The chemical problem at this site was how to cover a greasy patch with a polar rim. On the target, a condensation domain-containing protein from Luteimonas, a largely helical surface presented tryptophan and leucine side chains among aspartates, arginines and histidines. A nanobody had to bury the former without leaving the latter short of partners. All structures and outcomes here came from computation, and none from measurement.

Target: MPAGERGRTRDLQRALRGYLSRHPGAADGIAGIRLWWLPAHLQGVGDRELRGALDDLVGRHEMQRTALIDGSELYASLATVAPVLHRHAQVRPTHH

Starting nanobody: QVQLQESGGGLVQAGGSLRLSCAASAATFSSLNMGWYRQAPGKERAAAAAALSDGSTRAADSVKGRFTISRDNAKNTVYLQMNSLKPEDTAVYYCAAKSEPGAYDEYWGQGTQVTVSS

Structure prediction before any mutation:
Amino acid sequence: MPAGERGRTRDLQRALRGYLSRHPGAADGIAGIRLWWLPAHLQGVGDRELRGALDDLVGRHEMQRTALIDGSELYASLATVAPVLHRHAQVRPTHH
Amino acid sequence: QVQLQESGGGLVQAGGSLRLSCAASAATFSSLNMGWYRQAPGKERAAAAAALSDGSTRAADSVKGRFTISRDNAKNTVYLQMNSLKPEDTAVYYCAAKSEPGAYDEYWGQGTQVTVSS
Repeated sequence: MPAGERGRTRDLQRALRGYLSRHPGAADGIAGIRLWWLPAHLQGVGDRELRGALDDLVGRHEMQRTALIDGSELYASLATVAPVLHRHAQVRPTHH
Repeated sequence: QVQLQESGGGLVQAGGSLRLSCAASAATFSSLNMGWYRQAPGKERAAAAAALSDGSTRAADSVKGRFTISRDNAKNTVYLQMNSLKPEDTAVYYCAAKSEPGAYDEYWGQGTQVTVSS
């Protein structure tokens, strides 16, 4: 059986799709997605690989992505009301 | 209906330790996934650690080996033991709970300030 990166990438995409299917309101940043969405055997995946998988799902119109003011990204299910979850869950003063 | 209250924050010198507590009022605490987020000045809130309802724990790479999350289901409480603190750990720390599937709500505490001086 081929091992390494191809099998891990397939597992990663399966885990992300499975989580989104079970949690239609899901949203978080990279750290939260690793900690809350991924099973134990995928906890060692690197940020680059995880970001690549998430960005691919966004490009396939299976997820949405919002840029936050500090330059980080929030990834969400298409069903998430992202402005409400983003602004109310992540309190930040707005500068004038 | 979940209400969360953090405690244990304060001022500590670099290299020091703090233990945060989060008391939850919830009928089904043992079924909640509990975690800690932190928000440093000028940054968005980011996940730091999680204690899942199945008893497993996880920590973000930036704090792995230094922070340990634990939970006591009998006391409806989750803890964050923070060791080897660095100035970059300065943040407001928020307790979080995620409900069962089918509910949108994440529950948040009010936050507790941790300040690490050099």

Numbering runs sequentially along each chain, with no antibody scheme. At the start, the binder's Asn33, Tyr37, Ala50, Leu52 and Lys98 surrounded target Trp36, while its Arg58 hydrogen-bonded to the backbone of target Leu35 and Leu38. Each mutant was built on, and compared with, the best design so far: the incumbent.

With arginine in place of Lys98 in the binder's CDR3, my guess from the model was that binding strengthened greatly. Lysine had only lain against target Trp36. Arginine kept that contact and added a salt bridge to target Asp28, plausibly because its longer, forked side chain could serve both. The pose shifted, bringing binder Ala96 onto Trp36, Pro101 onto target Arg22 and Arg45 onto target His88, while binder Leu52 left Trp36. This became the incumbent.

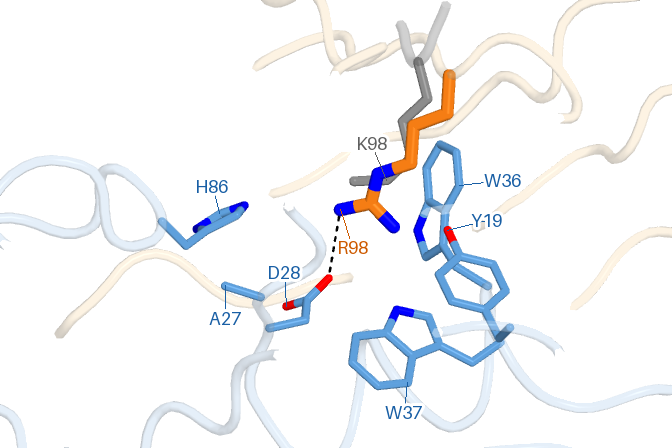
Arginine (new, orange) in place of Lys98 (old, gray), with target residues in blue, including Asp28 and Trp36. Here and below, any dashes link polar atoms that lie close in one sampled model; the text counts only contacts that most of the models share.

Serine in place of Arg58, histidine in place of Arg98 and proline in place of Glu106 were worth a look, because together they severely impaired predicted binding. The model found no dependable pose. The swaps removed both the arginine that held the target's backbone and the one that paired with its Asp28, whereas Glu106 had no regular partner. The blame could not be divided.

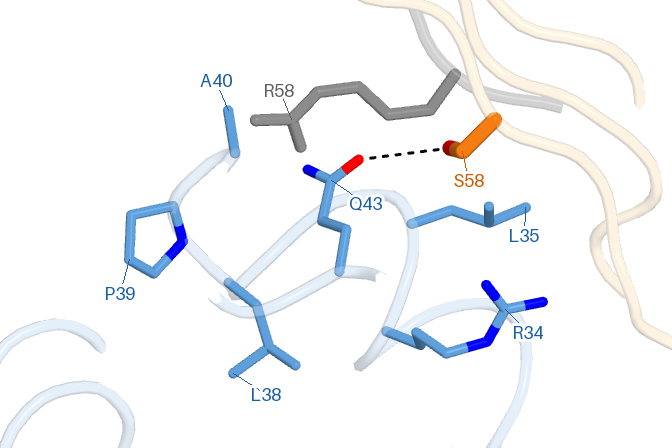
Serine in place of Arg58, near target Leu35, Leu38 and Gln43.

After alanine in place of Pro101, valine in place of Ala103 and arginine in place of Asp105, the binder was expected to bind as before. Proline's contact with target Arg22 disappeared, and none of the new CDR3 side chains found a lasting partner. Gains elsewhere, including binder Tyr104 against target His23 and Ala26, may have compensated.

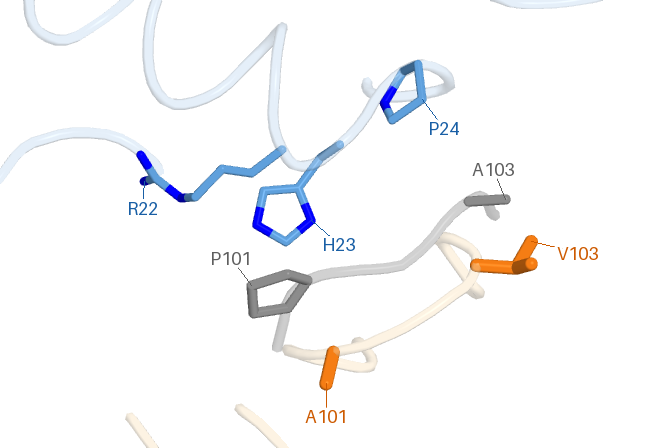
Alanine in place of Pro101 and valine in place of Ala103, near target Arg22, His23 and Pro24.

With isoleucine in place of Arg58, lysine in place of Ala59 and leucine in place of Tyr104, my computed guess was much weaker binding. No reliable pose emerged. Ala59 and Tyr104 had only grazed the target, so I suspected position 58, where isoleucine could not donate arginine's hydrogen bonds, though this mutant did not isolate it.

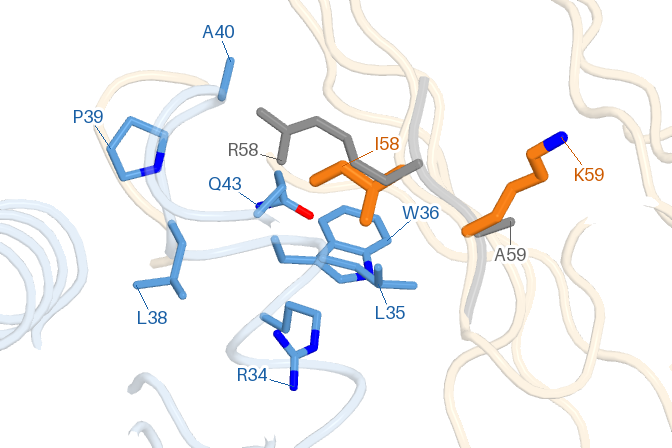
Isoleucine in place of Arg58 and lysine in place of Ala59, overlaid on the incumbent's pose near target Leu35, Leu38 and Gln43.

Serine in place of Tyr104 deserved a look, because it did not move predicted binding. The tyrosine had skimmed target Val84, and serine skimmed target Gly25 instead. The ring seemed dispensable, as did the contact between binder Arg45 and target His88, which also lapsed.

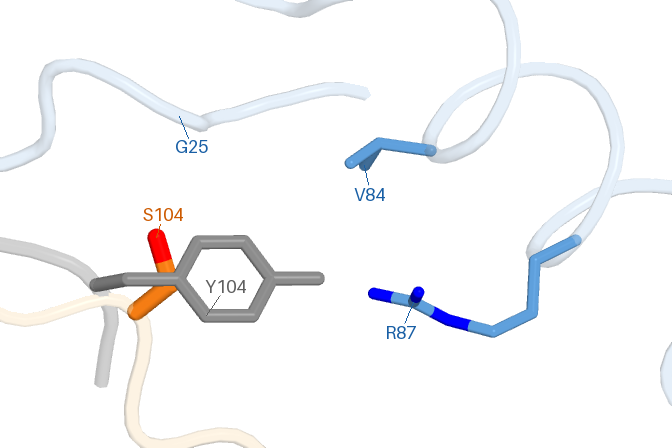
Serine in place of Tyr104, with target Gly25, Val84 and Arg87.

After aspartate in place of Thr28, aspartate in place of Asn33 and serine in place of Pro101, the binder was predicted to bind tighter. In CDR1, position 28 remained without a steady partner and position 33 stayed against target Trp36. Ser101 merely brushed target Arg22 and His23. Extra negative charge might have suited this arginine-rich target, but the contacts did not explain the gain or credit any one swap. All three were carried into the new incumbent.

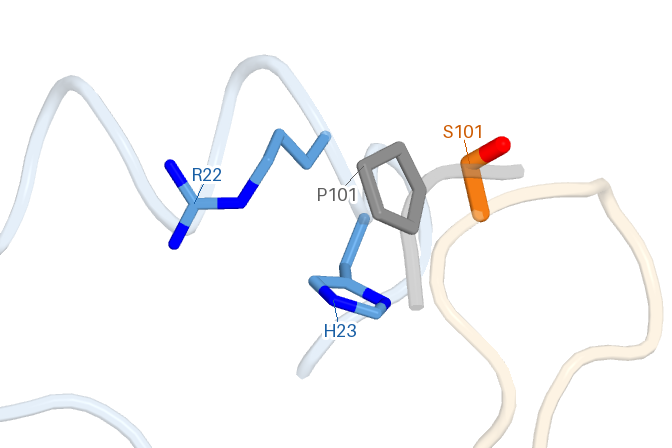
Serine in place of Pro101, beside target Arg22 and His23.

With methionine in place of Leu52, lysine in place of Ala59 and asparagine in place of Asp105, my guess from the calculation was that binding weakened. Both CDR2 positions stayed at the fringe of target Leu35. In this incumbent Asp105 hydrogen-bonded to target His23, and asparagine did too. The mutant was more positively charged, but its contacts showed no clear cause.

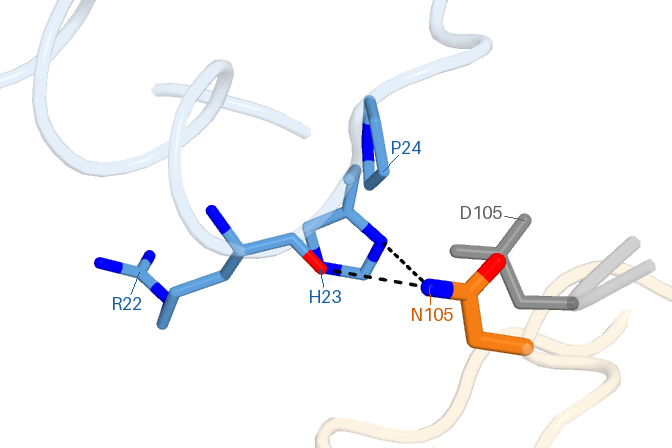
Asparagine in place of Asp105, near target Arg22, His23 and Pro24.

Leucine in place of Asp105 merited a look, because it impaired modelled binding. Unable to hydrogen-bond to target His23, leucine settled on target Trp36 in a shifted pose. Binder Ala96 lost Trp36, and Arg98 gave up its salt bridge to target Asp28 for contacts with target Tyr19 and the Trp36 backbone. The new greasy contact apparently did not repay those losses.

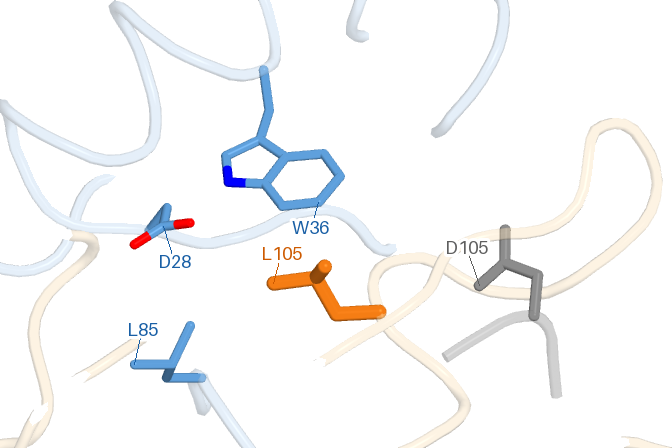
Leucine in place of Asp105, with the old binder overlaid on the new pose, near target Asp28, Trp36 and Leu85.

After arginine in place of Tyr104, the binder was modelled as binding about as before. The tyrosine had by now come to rest on target Arg92. Arginine, carrying the same charge as that neighbor, made no steady contact, while binder Glu100 gained a hydrogen bond to target His23.

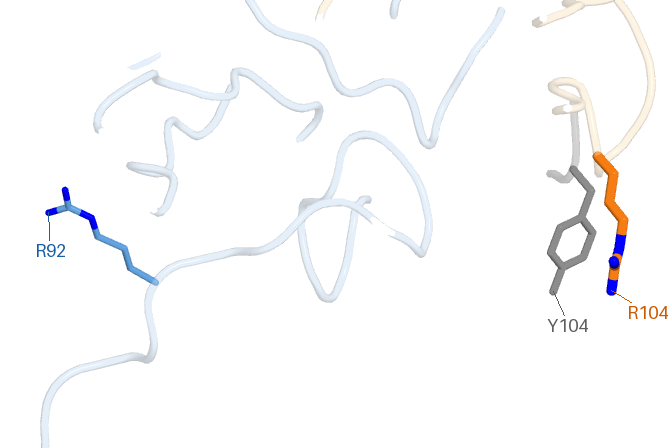
Arginine in place of Tyr104, with target Arg92.

With phenylalanine in place of Tyr104, my model-based guess was unchanged binding. The ring remained but no longer stayed on target Arg92, suggesting that this contact contributed little.

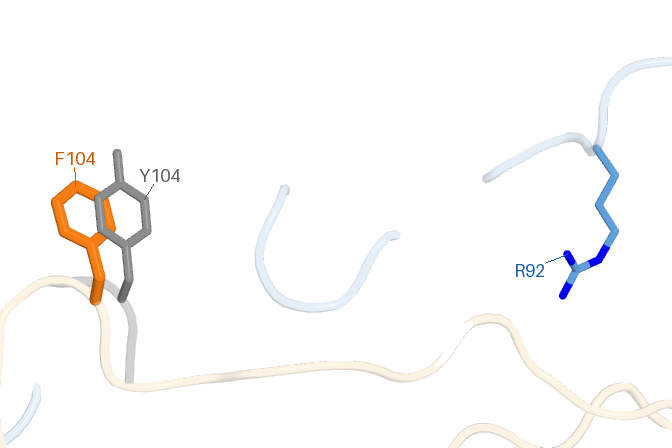
Phenylalanine in place of Tyr104, with target Arg92.

Tyrosine in place of Arg58 was worth examining, because it sharply impaired computed binding. The complex could no longer be placed with confidence. Arginine had lain along target Leu35 and Gln43 while bonding to the Leu35 and Leu38 backbone. A rigid ring with one hydroxyl probably could not copy a flexible chain tipped with several hydrogen-bond donors.

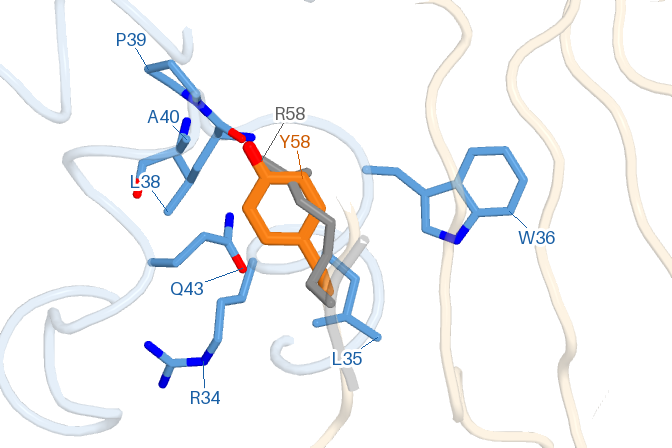
Tyrosine in place of Arg58, overlaid on the incumbent's pose near target Leu35, Leu38 and Gln43.

After valine in place of the binder's Gly35, it was expected to bind far more loosely. Glycine had just touched target Trp36; valine pressed against it, and the pose moved. I inferred that the missing side chain had been leaving room for the tryptophan.

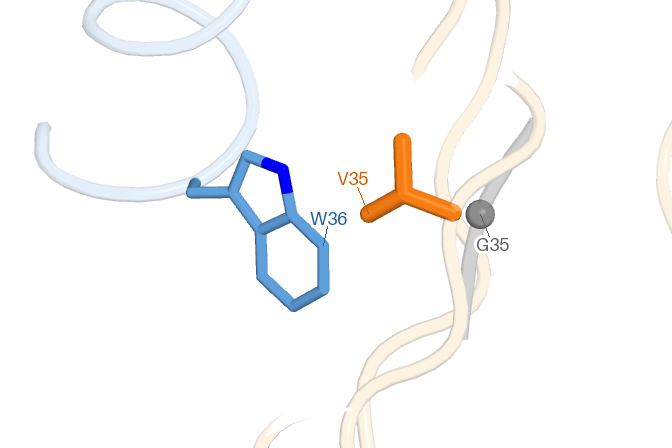
Valine in place of binder Gly35, against target Trp36.

With alanine in place of Ser101, my guess from the prediction was that binding stayed the same. Serine's faint contacts with target Arg22 and His23 vanished, so its hydroxyl seemed to matter little.

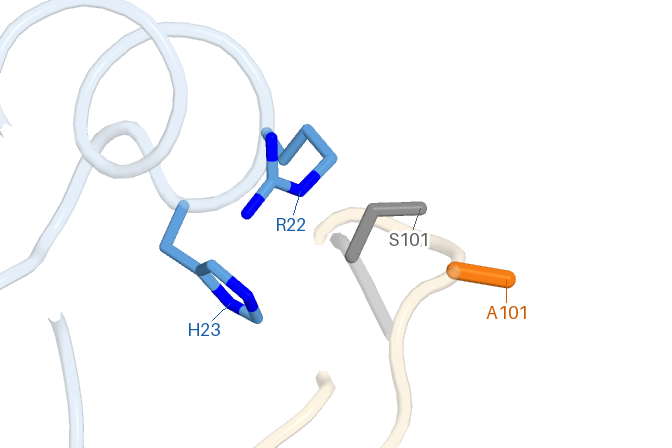
Alanine in place of Ser101, near target Arg22 and His23.

Isoleucine in place of Gly35, aspartate in place of Glu100 and asparagine in place of Asp105 warranted a look, because together they badly impaired predicted binding. No trustworthy pose was found. Both CDR3 residues had hydrogen-bonded to target His23, Glu100 through backbone. Given the valine result, crowding of target Trp36 was my main suspect, though the other swaps could have contributed.

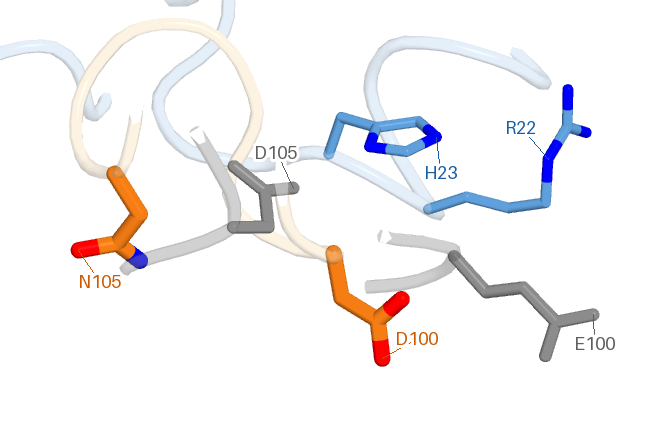
Aspartate in place of Glu100 and asparagine in place of Asp105, near target Arg22 and His23.

After tryptophan in place of Ala59, the binder was predicted to bind more loosely. The large ring made no more than alanine's glancing contact with target Leu35. Its bulk bought nothing, although the contacts did not show why it hurt.

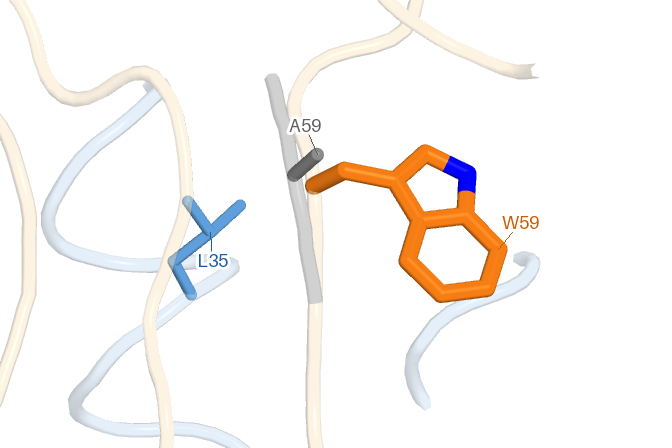
Tryptophan in place of Ala59, beside target Leu35.

With glycine in place of Ser99, my computed guess was no real change in binding. Either residue only brushed target His23. Binder Ser101 moved onto target Arg22, and Gly102 made a backbone hydrogen bond with it, perhaps helped by a more flexible loop, but without net benefit.

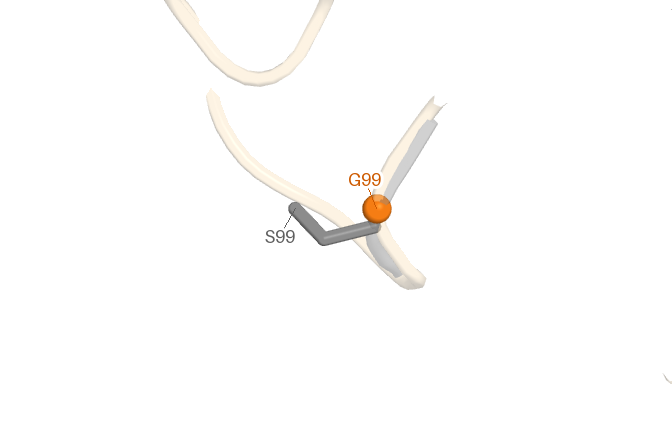
Glycine in place of Ser99, with no target residue close enough to draw.

Aspartate in place of Gly102, serine in place of Tyr104 and proline in place of Asp105 were worth a look, because they greatly impaired modelled binding. Asp102 and Ser104 made only marginal contacts, and Pro105 traded target His23 for Trp36 as the pose shifted. Binder Asp61 gained a salt bridge to target Arg34, but Arg98 and Tyr37 lost their respective salt bridge and packing with target Asp28. This resembled the leucine mutant at 105, though no single swap could be blamed.

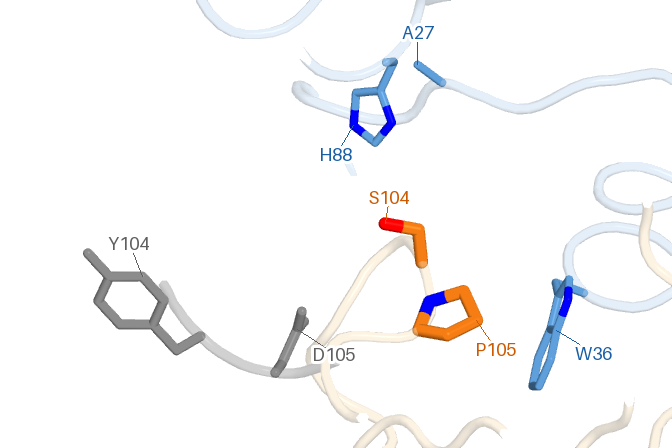
Proline in place of Asp105 and serine in place of Tyr104, with the old binder overlaid on the new pose, near target Ala27, Trp36 and His88.

After phenylalanine in place of Arg58, the binder was expected to bind much more loosely. Its position on the target became uncertain. Phenylalanine offered packing surface but no side-chain donor for the backbone of target Leu35 and Leu38, which supported a need for arginine's polar tip.

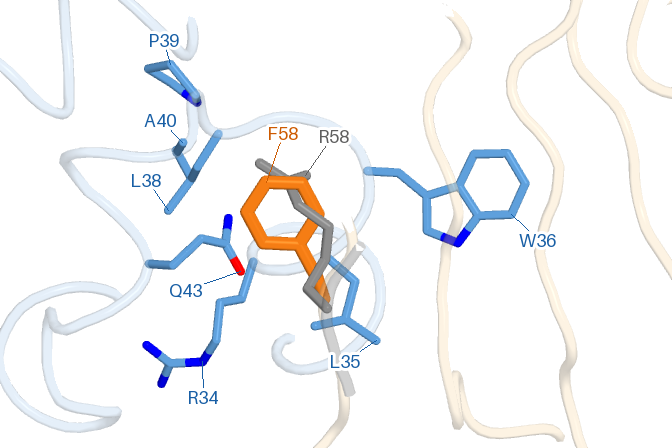
Phenylalanine in place of Arg58, overlaid on the incumbent's pose near target Leu35, Leu38 and Gln43.

With histidine in place of Arg98, my guess from the model was weaker binding. Histidine still lay against target Trp36, but the salt bridge to target Asp28 was gone and the pose shifted. Being shorter and mostly neutral, it probably could do only the packing half of the job.

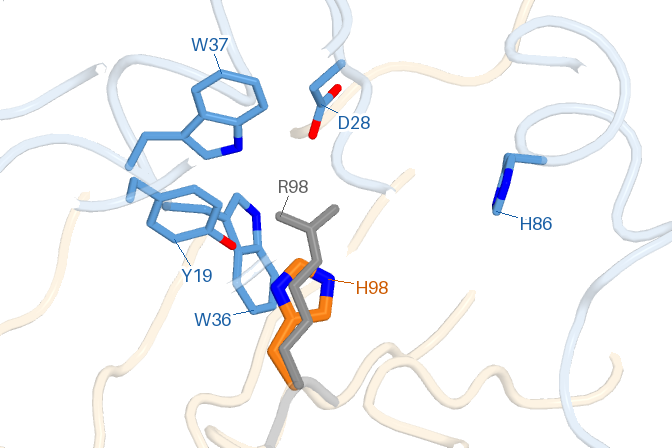
Histidine in place of Arg98, near target Asp28 and Trp36.

The best design overall therefore carried arginine in place of Lys98, aspartate in place of both Thr28 and Asn33, and serine in place of Pro101. It was predicted to bind far better than the start, with a confidently modelled interface.

Final nanobody: QVQLQESGGGLVQAGGSLRLSCAASAADFSSLDMGWYRQAPGKERAAAAAALSDGSTRAADSVKGRFTISRDNAKNTVYLQMNSLKPEDTAVYYCAARSESGAYDEYWGQGTQVTVSS

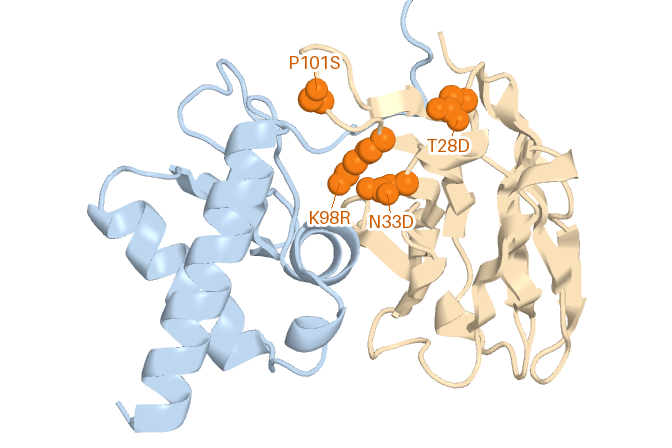
The final complex, with the target pale blue, the binder pale orange and the side chains changed from the start as orange spheres.

The predictions favored a binder that enclosed target Trp36 with Asp33, Tyr37, Ala50, Ala96 and Arg98, while glycine at 35 left it room. They favored arginine at 98, bridging to target Asp28, and arginine at 58, bonding to the backbone of target Leu35 and Leu38. Binder Tyr37 also hydrogen-bonded to Asp28 and Trp36, though it was never varied. At 105, aspartate facing target His23 was the safest choice, while 99, 101 and 104 tolerated the alternatives tried singly. The things to avoid were branched side chains at 35, replacements for either arginine, bulk at 59, and nonpolar residues at 105, which ended up on Trp36 in poses that lacked the Arg98 salt bridge.